The binder covers a mostly helical surface of a tail assembly chaperone from Microbacterium. A leucine and a tryptophan form a hydrophobic patch there, and a tyrosine and a methionine offer further packing. Charged side chains, among them a lysine, a glutamate and an arginine, lie alongside.

Target sequence: MAKIKLADGSTIPIVKPNLWDGAAVEKETGWNRKEYAERMKSGSMQTAFAIFASLRRAGHDVTFDSCANLDGIDNLLAEPGDHREAGAEGEETPDPQ

The starting design, an 81-residue minibinder: SNAEVRKELYEFAEEELAKGRSPRQIALIEELIPVFLRIIEKADADGDSMASFFIYQVEMAKSEDELRDLYRELEREDAAV

Co-folded model of the target and the binder:
């Protein structure tokens, strides 16, 4: 499982977004259904969404925009079990960024 | 309203059939819809704001197995509400 390294040195596990995380993103952004679907094709938006959900679950008071800008986030740490994504795309592993 | 959300979700299922989803996949999508509606009803939530993410989750579930996994996930969420 990938992890988020915060600027203060702590790490937060990445969790899968739930329906309430999705609702919070829509409230903040005002995206309609088509705009939501288009934006979520982007790996960077998917990453921002995962960060948003994960920080909310850990009790941090964040916005989706702050997560998209990586505010207070030092790095994303690959977890040891993330090898399958690289194998599925062969040698080329497009950065989710 | 939740009645409008329900109508929109079944229209979405028809769009998915037109895109080439199998009948079994459509049946699973149509089983997911009542679970989602139950969740938003129990939580007294704004169904319009949650529907876009639900639709995204269904669109990302490309196989029968992925749709069944989504169903289990939503049933766990329903139980938690």
């Amino acid at each position: 499982m990938a992890k988020i390294k915060l600027a203060d040195g702590s790490t937060i596990p990445i969790v899968k977004p739930n329906l309430w995380d999705g609702a919070a993103v829509e409230k903040e952004t005002g995206w309609n259904r088509k705009e939501y679907a288009e934006r979520m094709k982007s790996g960077s938006m998917q990453t921002a969404f995962a960060i948003f959900a994960s920080l909310r679950r850990a009790g941090h008071d964040v916005t989706f925009d702050s997560c998209a800008n990586l505010d207070g986030i030092d790095n994303l740490l690959a977890e040891p079990g993330d090898h399958r994504e690289a194998g599925a795309e062969g040698e080329e592993t497009p950065d989710p960024q | 309203s939740n009645a409008e959300v329900r109508k929109e979700l079944y229209e979405f299922a028809e769009e998915e059939l037109a895109k080439g989803r199998s009948p079994r996949q459509i049946a699973l999508i149509e089983e997911l819809i009542p679970v989602f509606l139950r969740i938003i009803e129990k939580a007294d939530a704004d169904g319009d704001s949650m529907a876009s993410f639900f639709i995204y989750q269904v669109e990302m579930a490309k196989s029968e197995d992925e749709l069944r996994d989504l169903y289990r996930e939503l049933e766990r969420e329903d139980a938690a509400v």

All structures and effects on binding described here are computed by a model rather than measured. Each variant is made from the current lead, the best design so far, and compared with it.

At the outset, binder helix 2 meets target Leu19 and Trp20. Helix 3 extends from that patch to target Glu26, Arg33, Tyr36 and Met40, while helix 4 reaches target Lys16 and Leu19.

For this binder, E73Y is predicted to be roughly binding-neutral. Glu73, on binder helix 4, packs against target Lys16 and forms a salt bridge with it. Tyrosine gives up that charge pair and only grazes target Pro17 and Asn18, which suggests that the bridge contributes little in the starting design. The substitution is not kept.

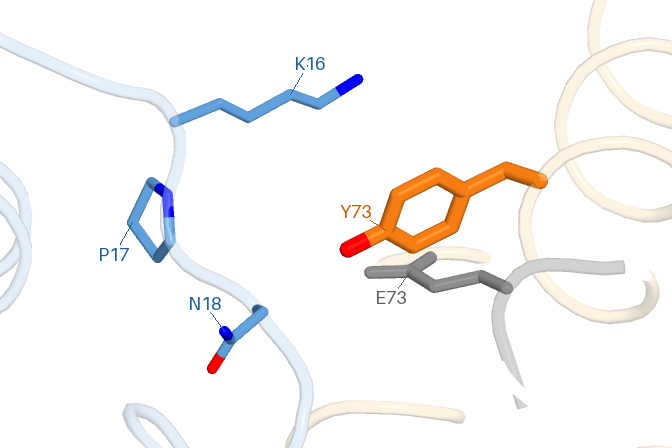
E73Y, with the old side chain in gray, the new one in orange, and target Lys16, Pro17 and Asn18 in blue. Only one of the repeated predictions is pictured each time, with dashes for its possible hydrogen bonds; some don't hold up in repeat predictions, and the text doesn't count them.

Predicted affinity for F53L with I55N is compromised. On binder helix 3, Phe53 nestles among target Pro17, Asn18, Leu19, Gly22, Tyr36 and Phe49, and Ile55 leans on target Arg33. The variant cannot be placed reliably. Leucine may be too small to replace such a well-surrounded ring, but the polar asparagine could also contribute. Neither is retained.

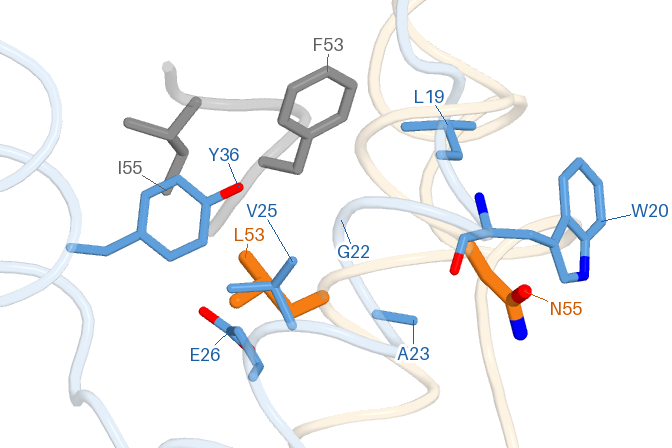
F53L and I55N laid onto the earlier design's pose, near target Leu19, Trp20, Gly22, Glu26 and Tyr36.

With S52D and E77L under evaluation, the resulting binder is modelled as about as tight as the current lead. Binder Ser52, on helix 3, hydrogen-bonds to target Glu26. Aspartate packs more widely, adding target Asn32 and Arg33, but puts a negative charge beside Glu26. On helix 4, Glu77 only skims target Asn18 and Trp20, whereas leucine rests on Leu19. Gains and costs may cancel, and the lead stands.

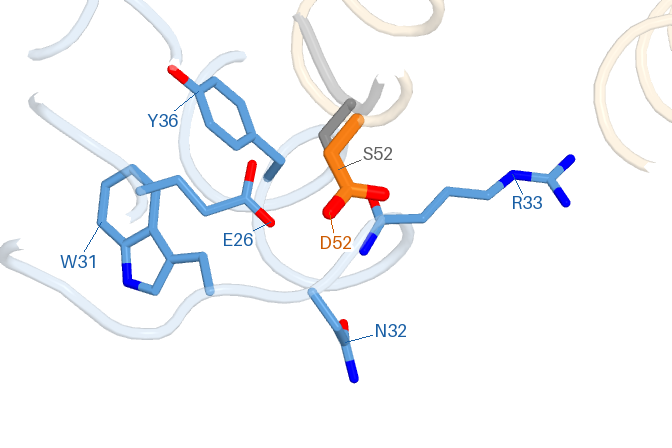
S52D among target Glu26, Trp31, Asn32, Arg33 and Tyr36.

Against the current lead, I55V is computed to be about equivalent. Both side chains pack against target Arg33 from binder helix 3, so the extra carbon of isoleucine appears dispensable here. Ile55 stays.

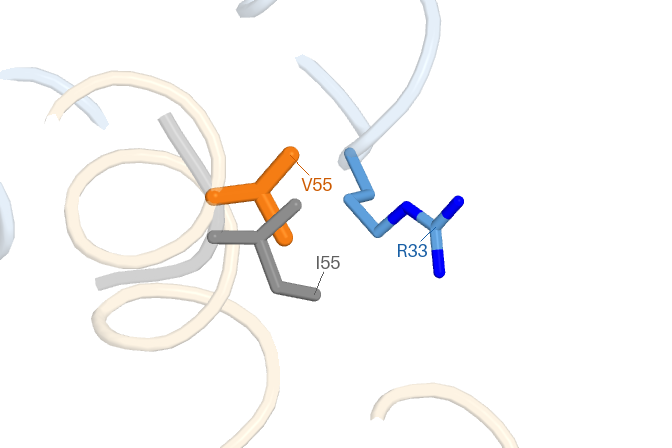
I55V beside target Arg33.

The model flags Q57W as a possible affinity loss. Gln57, on binder helix 3, makes only glancing contact with target Leu19, and the tryptophan variant has no dependable bound arrangement. The bulky ring may crowd the interface, though no contacts are available to confirm this. Gln57 is retained.

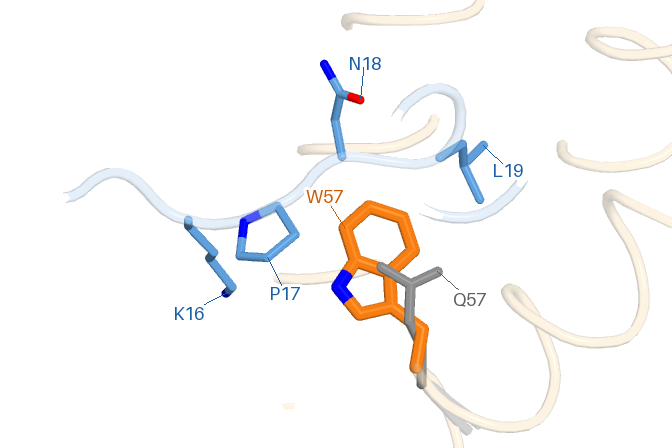
Q57W with target Lys16, Pro17, Asn18 and Leu19.

When M50F is tried, binding to the target rises, according to the model. Met50, on binder helix 3, lies against target Leu19 and Trp20. Phenylalanine keeps both and also reaches Ala23, so a broad, rigid ring seems to cover this hydrophobic patch better than a flexible chain. Elsewhere, binder Glu8 gains contact with target Arg33, and binder Ala43 loses contact with Trp20. This variant becomes the current lead.

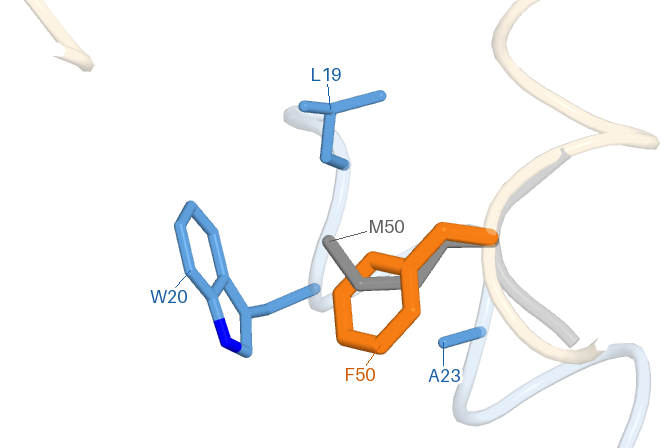
M50F with target Leu19, Trp20 and Ala23.

For this binder, Y56F with E73Y is predicted to hinder binding severely. In the lead, Tyr56 on binder helix 3 contacts target Met40, and binder Glu73 pairs with target Lys16. The variant removes a hydroxyl and a charge, and its placement is uncertain. E73Y alone is tolerated in the starting design, but that background differs, so the loss cannot be pinned on Y56F. Both are dropped.

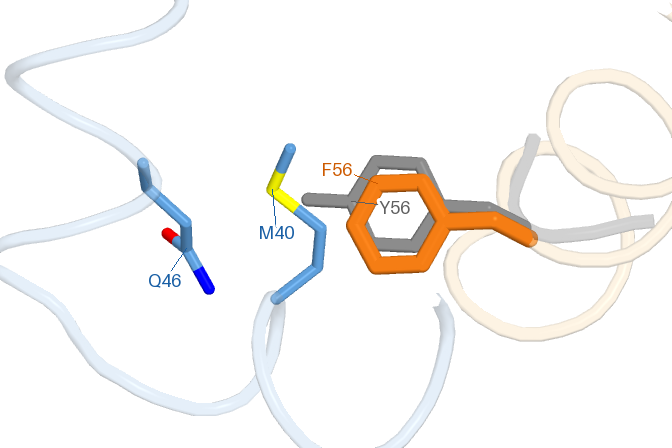
Y56F laid onto the earlier design's pose, with target Met40 and Gln46.

Predicted affinity for S49P with E73D is improved. Binder Ser49, near the start of helix 3, only brushes target Ala23 and Glu26, while proline packs against Ala23 and Lys27. Proline is often comfortable in a helix's first turn and may steady this one. The shorter Asp73 preserves the salt bridge to target Lys16, and binder Tyr56 gains a hydrogen bond to the backbone of target Met40. Their contributions cannot be separated, and both substitutions enter the current lead.

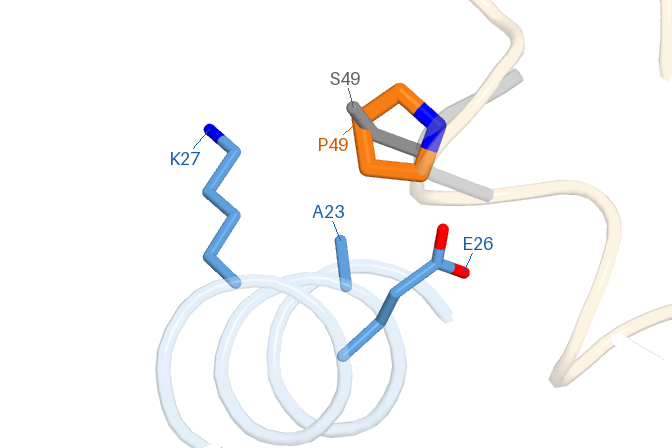
S49P with target Ala23, Glu26 and Lys27.

With Y56A under evaluation, the resulting binder is modelled as far tighter than the current lead. Binder Tyr56 contacts target Tyr36 and Met40 and hydrogen-bonds to the Met40 backbone. Alanine forfeits that bond, yet still touches both residues and adds Ala37. Binder Met60 now reaches target Met40, and binder Glu77 meets target Asn18. A plausible reading is that removing the ring lets the binder settle more closely along the target. Y56A is carried forward.

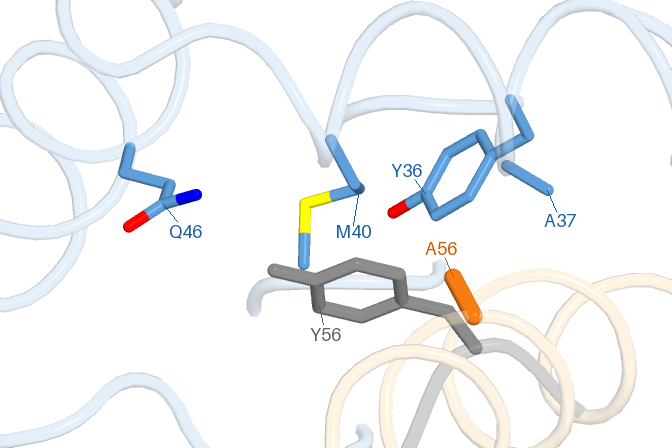
Y56A with target Tyr36, Ala37, Met40 and Gln46.

Against this new lead, S52D with E77L is computed to be far weaker. Binder Ser52 now hydrogen-bonds to both target Glu26 and Arg33, and binder Glu77 to the backbone of target Leu19. The replacements offer packing instead of these bonds, and Asp52 brings its negative charge close to Glu26. Binder Asp48 also loses its hold on Arg33. A pair tolerated in the starting design is thus rejected here, probably because there are now more polar interactions to disrupt.

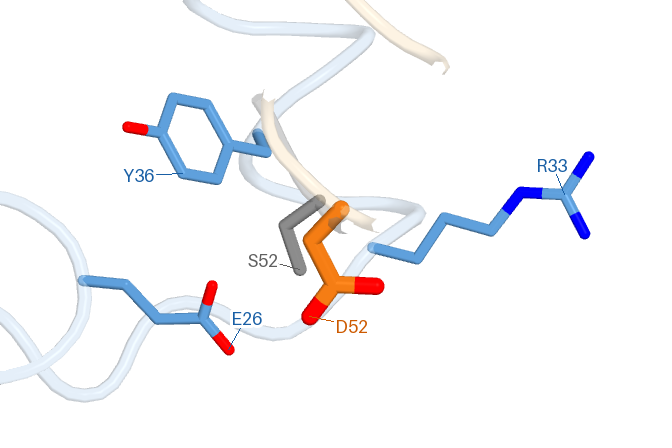
S52D with target Glu26, Arg33 and Tyr36.

The model flags S52H as a possible affinity loss. Histidine retains the binder's hydrogen bond to target Glu26 and packs against Asn32, Arg33 and Tyr36, but lacks serine's hydrogen bond to Arg33. That arginine gains a salt bridge with binder Glu15 while losing its bonds to binder Asp48. The larger side chain seems to disturb the arrangement around Arg33, and Ser52 stays.

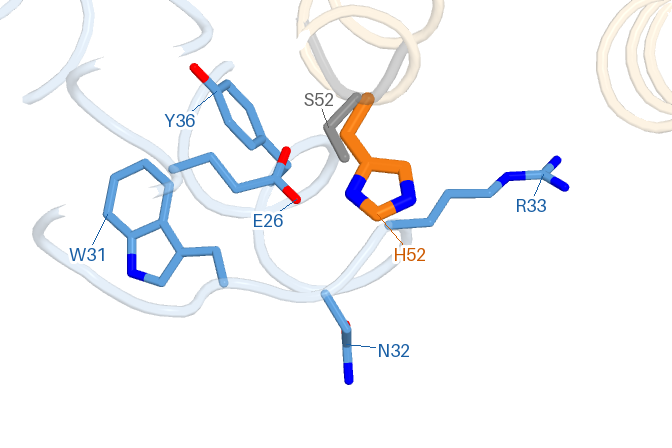
S52H among target Glu26, Trp31, Asn32, Arg33 and Tyr36.

When F50E and M60L are tried together, modelled binding drops sharply. Binder Glu50 occupies the same patch as phenylalanine, against target Leu19, Trp20 and Ala23, where a carboxylate would shed water without finding an opposite charge. Farther along helix 3, Met60 packs against target Met40 and Gln46, which the shorter, branched leucine scarcely reaches. Either change could be costly, and neither is kept.

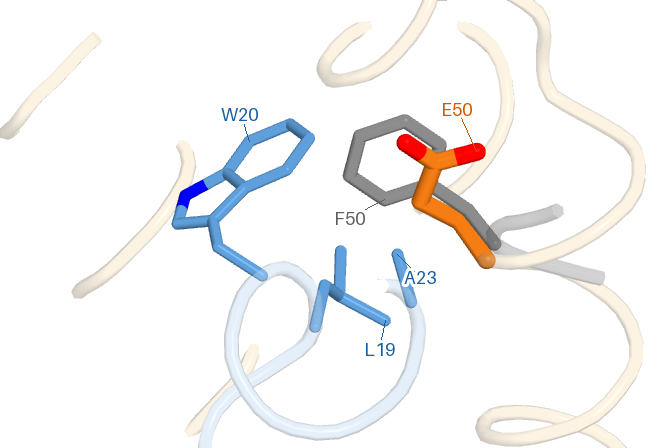
F50E with target Leu19, Trp20 and Ala23.

For this binder, E77L alone is predicted to hinder binding greatly. Leucine makes hydrophobic contact with target Leu19 and Trp20, but surrenders the glutamate's contact with Asn18 and its hydrogen bond to the Leu19 backbone. Binder Ala56 also parts from target Ala37. Backbone amides at the start of a helix often welcome a carboxylate, which may be why nonpolar packing is a poor exchange here. The lead keeps Glu77.

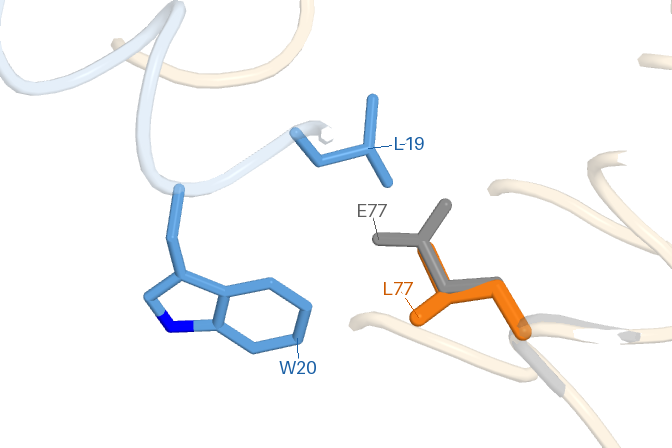
E77L with target Leu19 and Trp20, the old binder laid onto the new pose.

Predicted affinity for D48E is heavily compromised. Asp48, on binder helix 3, engages target Arg33 through a salt bridge and a backbone hydrogen bond, despite lying near the negative charge of target Glu26. Glutamate makes no consistent contact with the target. Since the charge is unchanged, side-chain length and geometry appear to matter, and Asp48 remains.

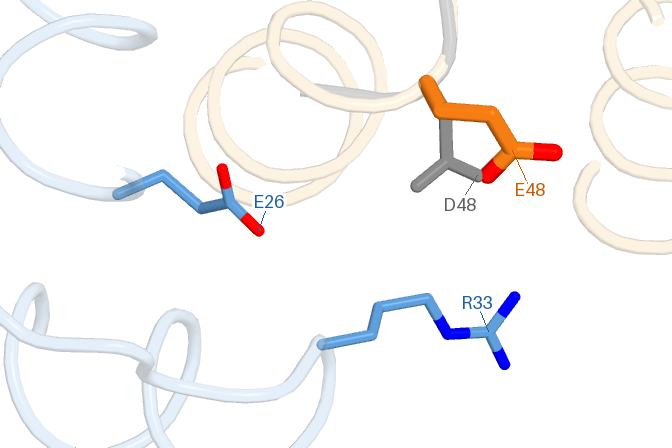
D48E with target Glu26 and Arg33.

With E77A under evaluation, the resulting binder is modelled as far looser than the current lead. No trustworthy bound structure emerges, but alanine's methyl group cannot reproduce a hydrogen bond from the binder's glutamate to the backbone of target Leu19. Together with E77L, this points to the value of the carboxylate in this lead, which stays unchanged.

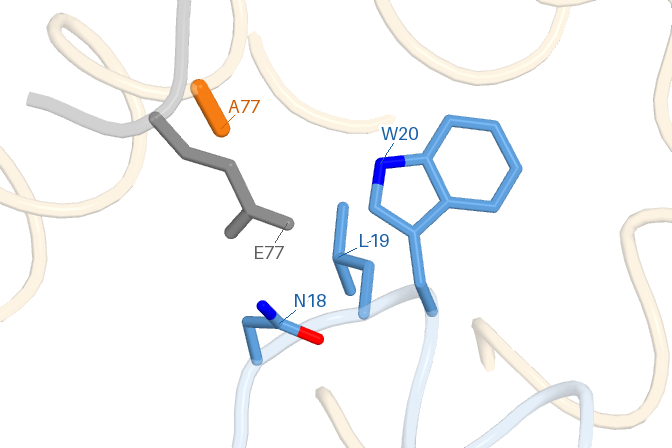
E77A with target Asn18, Leu19 and Trp20.

Against the current lead, F50P with S52Q is computed to be much weaker. Binder Pro50 still meets target Leu19, Trp20 and Ala23, but it offers less surface than phenylalanine, and a second consecutive proline may distort helix 3. Binder Gln52 rests against target Glu26 and Asn32 without serine's hydrogen bonds. Target Arg33 also swaps its salt bridge with binder Glu8 for one with Glu15 and loses the backbone hydrogen bond with Asp48. The causes are entangled, and the pair is discarded.

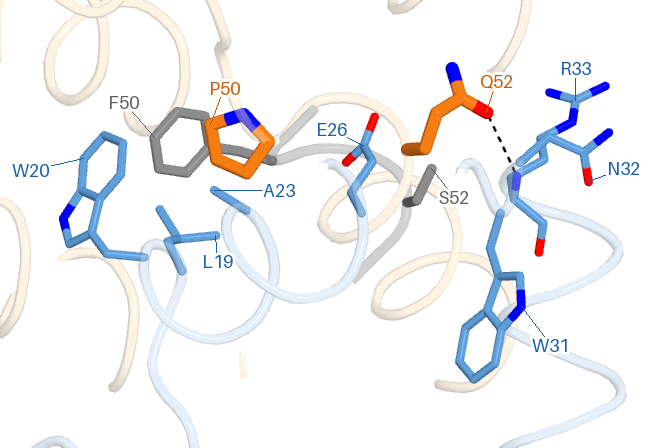
F50P and S52Q with target residues including Leu19, Trp20, Ala23, Glu26, Asn32 and Arg33.

The model flags I39M as a possible large affinity loss. On binder helix 2, isoleucine and methionine both contact target Leu19 and Trp20, and the only contact lost is between binder Ala56 and target Ala37. This does little to explain so large an effect. The stiffer, branched isoleucine may simply fit better, and it is retained.

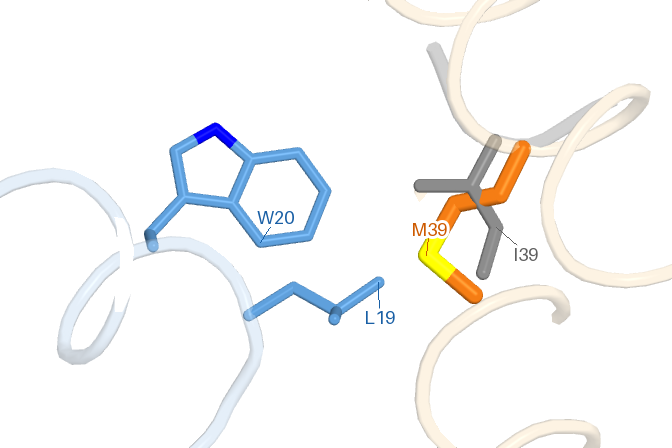
I39M with target Leu19 and Trp20.

When F54V and E59D are tried together, predicted binding drops steeply. Both sit on binder helix 3. Position 54 hardly contacts target Leu19 with either side chain, while Asp59 replaces a faint contact with target Ala37 by a salt bridge to Lys41. Binder Pro49 and Glu77 gain contacts, but Ser52 loses its hydrogen bond to target Glu26, Phe53 leaves target Tyr36, and Glu77 leaves target Asn18. The binder may be sitting differently, though neither substitution can be singled out. The lead is unchanged.

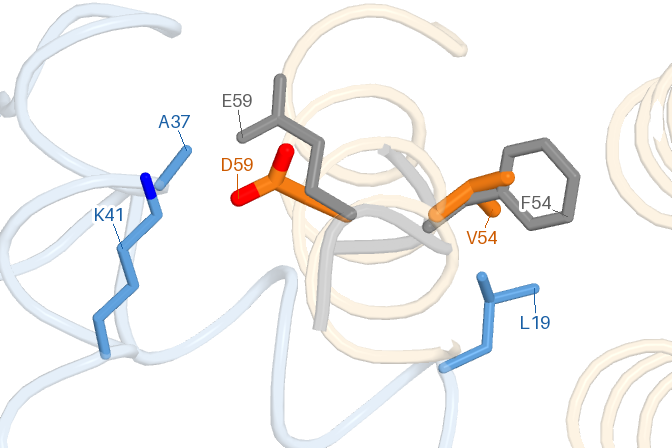
E59D and F54V with target Leu19, Ala37 and Lys41.

The best design overall carries S49P, M50F, Y56A and E73D. It is predicted to bind far better than the starting design, and its interface is modelled with confidence.

Final sequence: SNAEVRKELYEFAEEELAKGRSPRQIALIEELIPVFLRIIEKADADGDPFASFFIAQVEMAKSEDELRDLYRDLEREDAAV

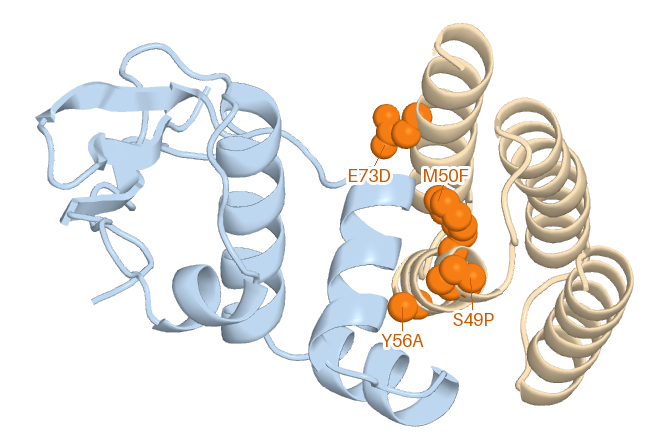
The whole final complex, with the target in pale blue, the binder in pale orange, and the side chains that differ from the start as orange spheres.

The predictions favor a binder that surrounds target Leu19 and Trp20 with well-fitted hydrophobic side chains. An aromatic ring at binder position 50 and isoleucine at 39 are preferred, supported by Phe36, Ala43, Leu74 and Val81, whose roles are inferred from contacts alone. Binder Phe53 spans the surface from target Pro17 and Leu19 to Tyr36, Met40 and Phe49. Facing target Tyr36, Ala37 and Met40, a small alanine is favored at binder position 56, with Met60 packing nearby. The evidence for Phe53, Met60, Pro49 and Asp73 comes only from paired substitutions.

Around that core, the predictions favor precise polar contacts: a small serine at binder position 52 between target Glu26 and Arg33, aspartate at 48 against Arg33, and glutamate at 77 on the Leu19 backbone. Binder Glu8 and Asp73 add salt bridges to target Arg33 and Lys16, respectively. The predictions argue against bulk at binder positions 52, 56 and 57, methionine at 39, a longer acid at 48 and, less directly, a charge at 50. Once the polar contacts have formed, they also argue against trading them for hydrophobic packing, even where an earlier design tolerates the same substitution.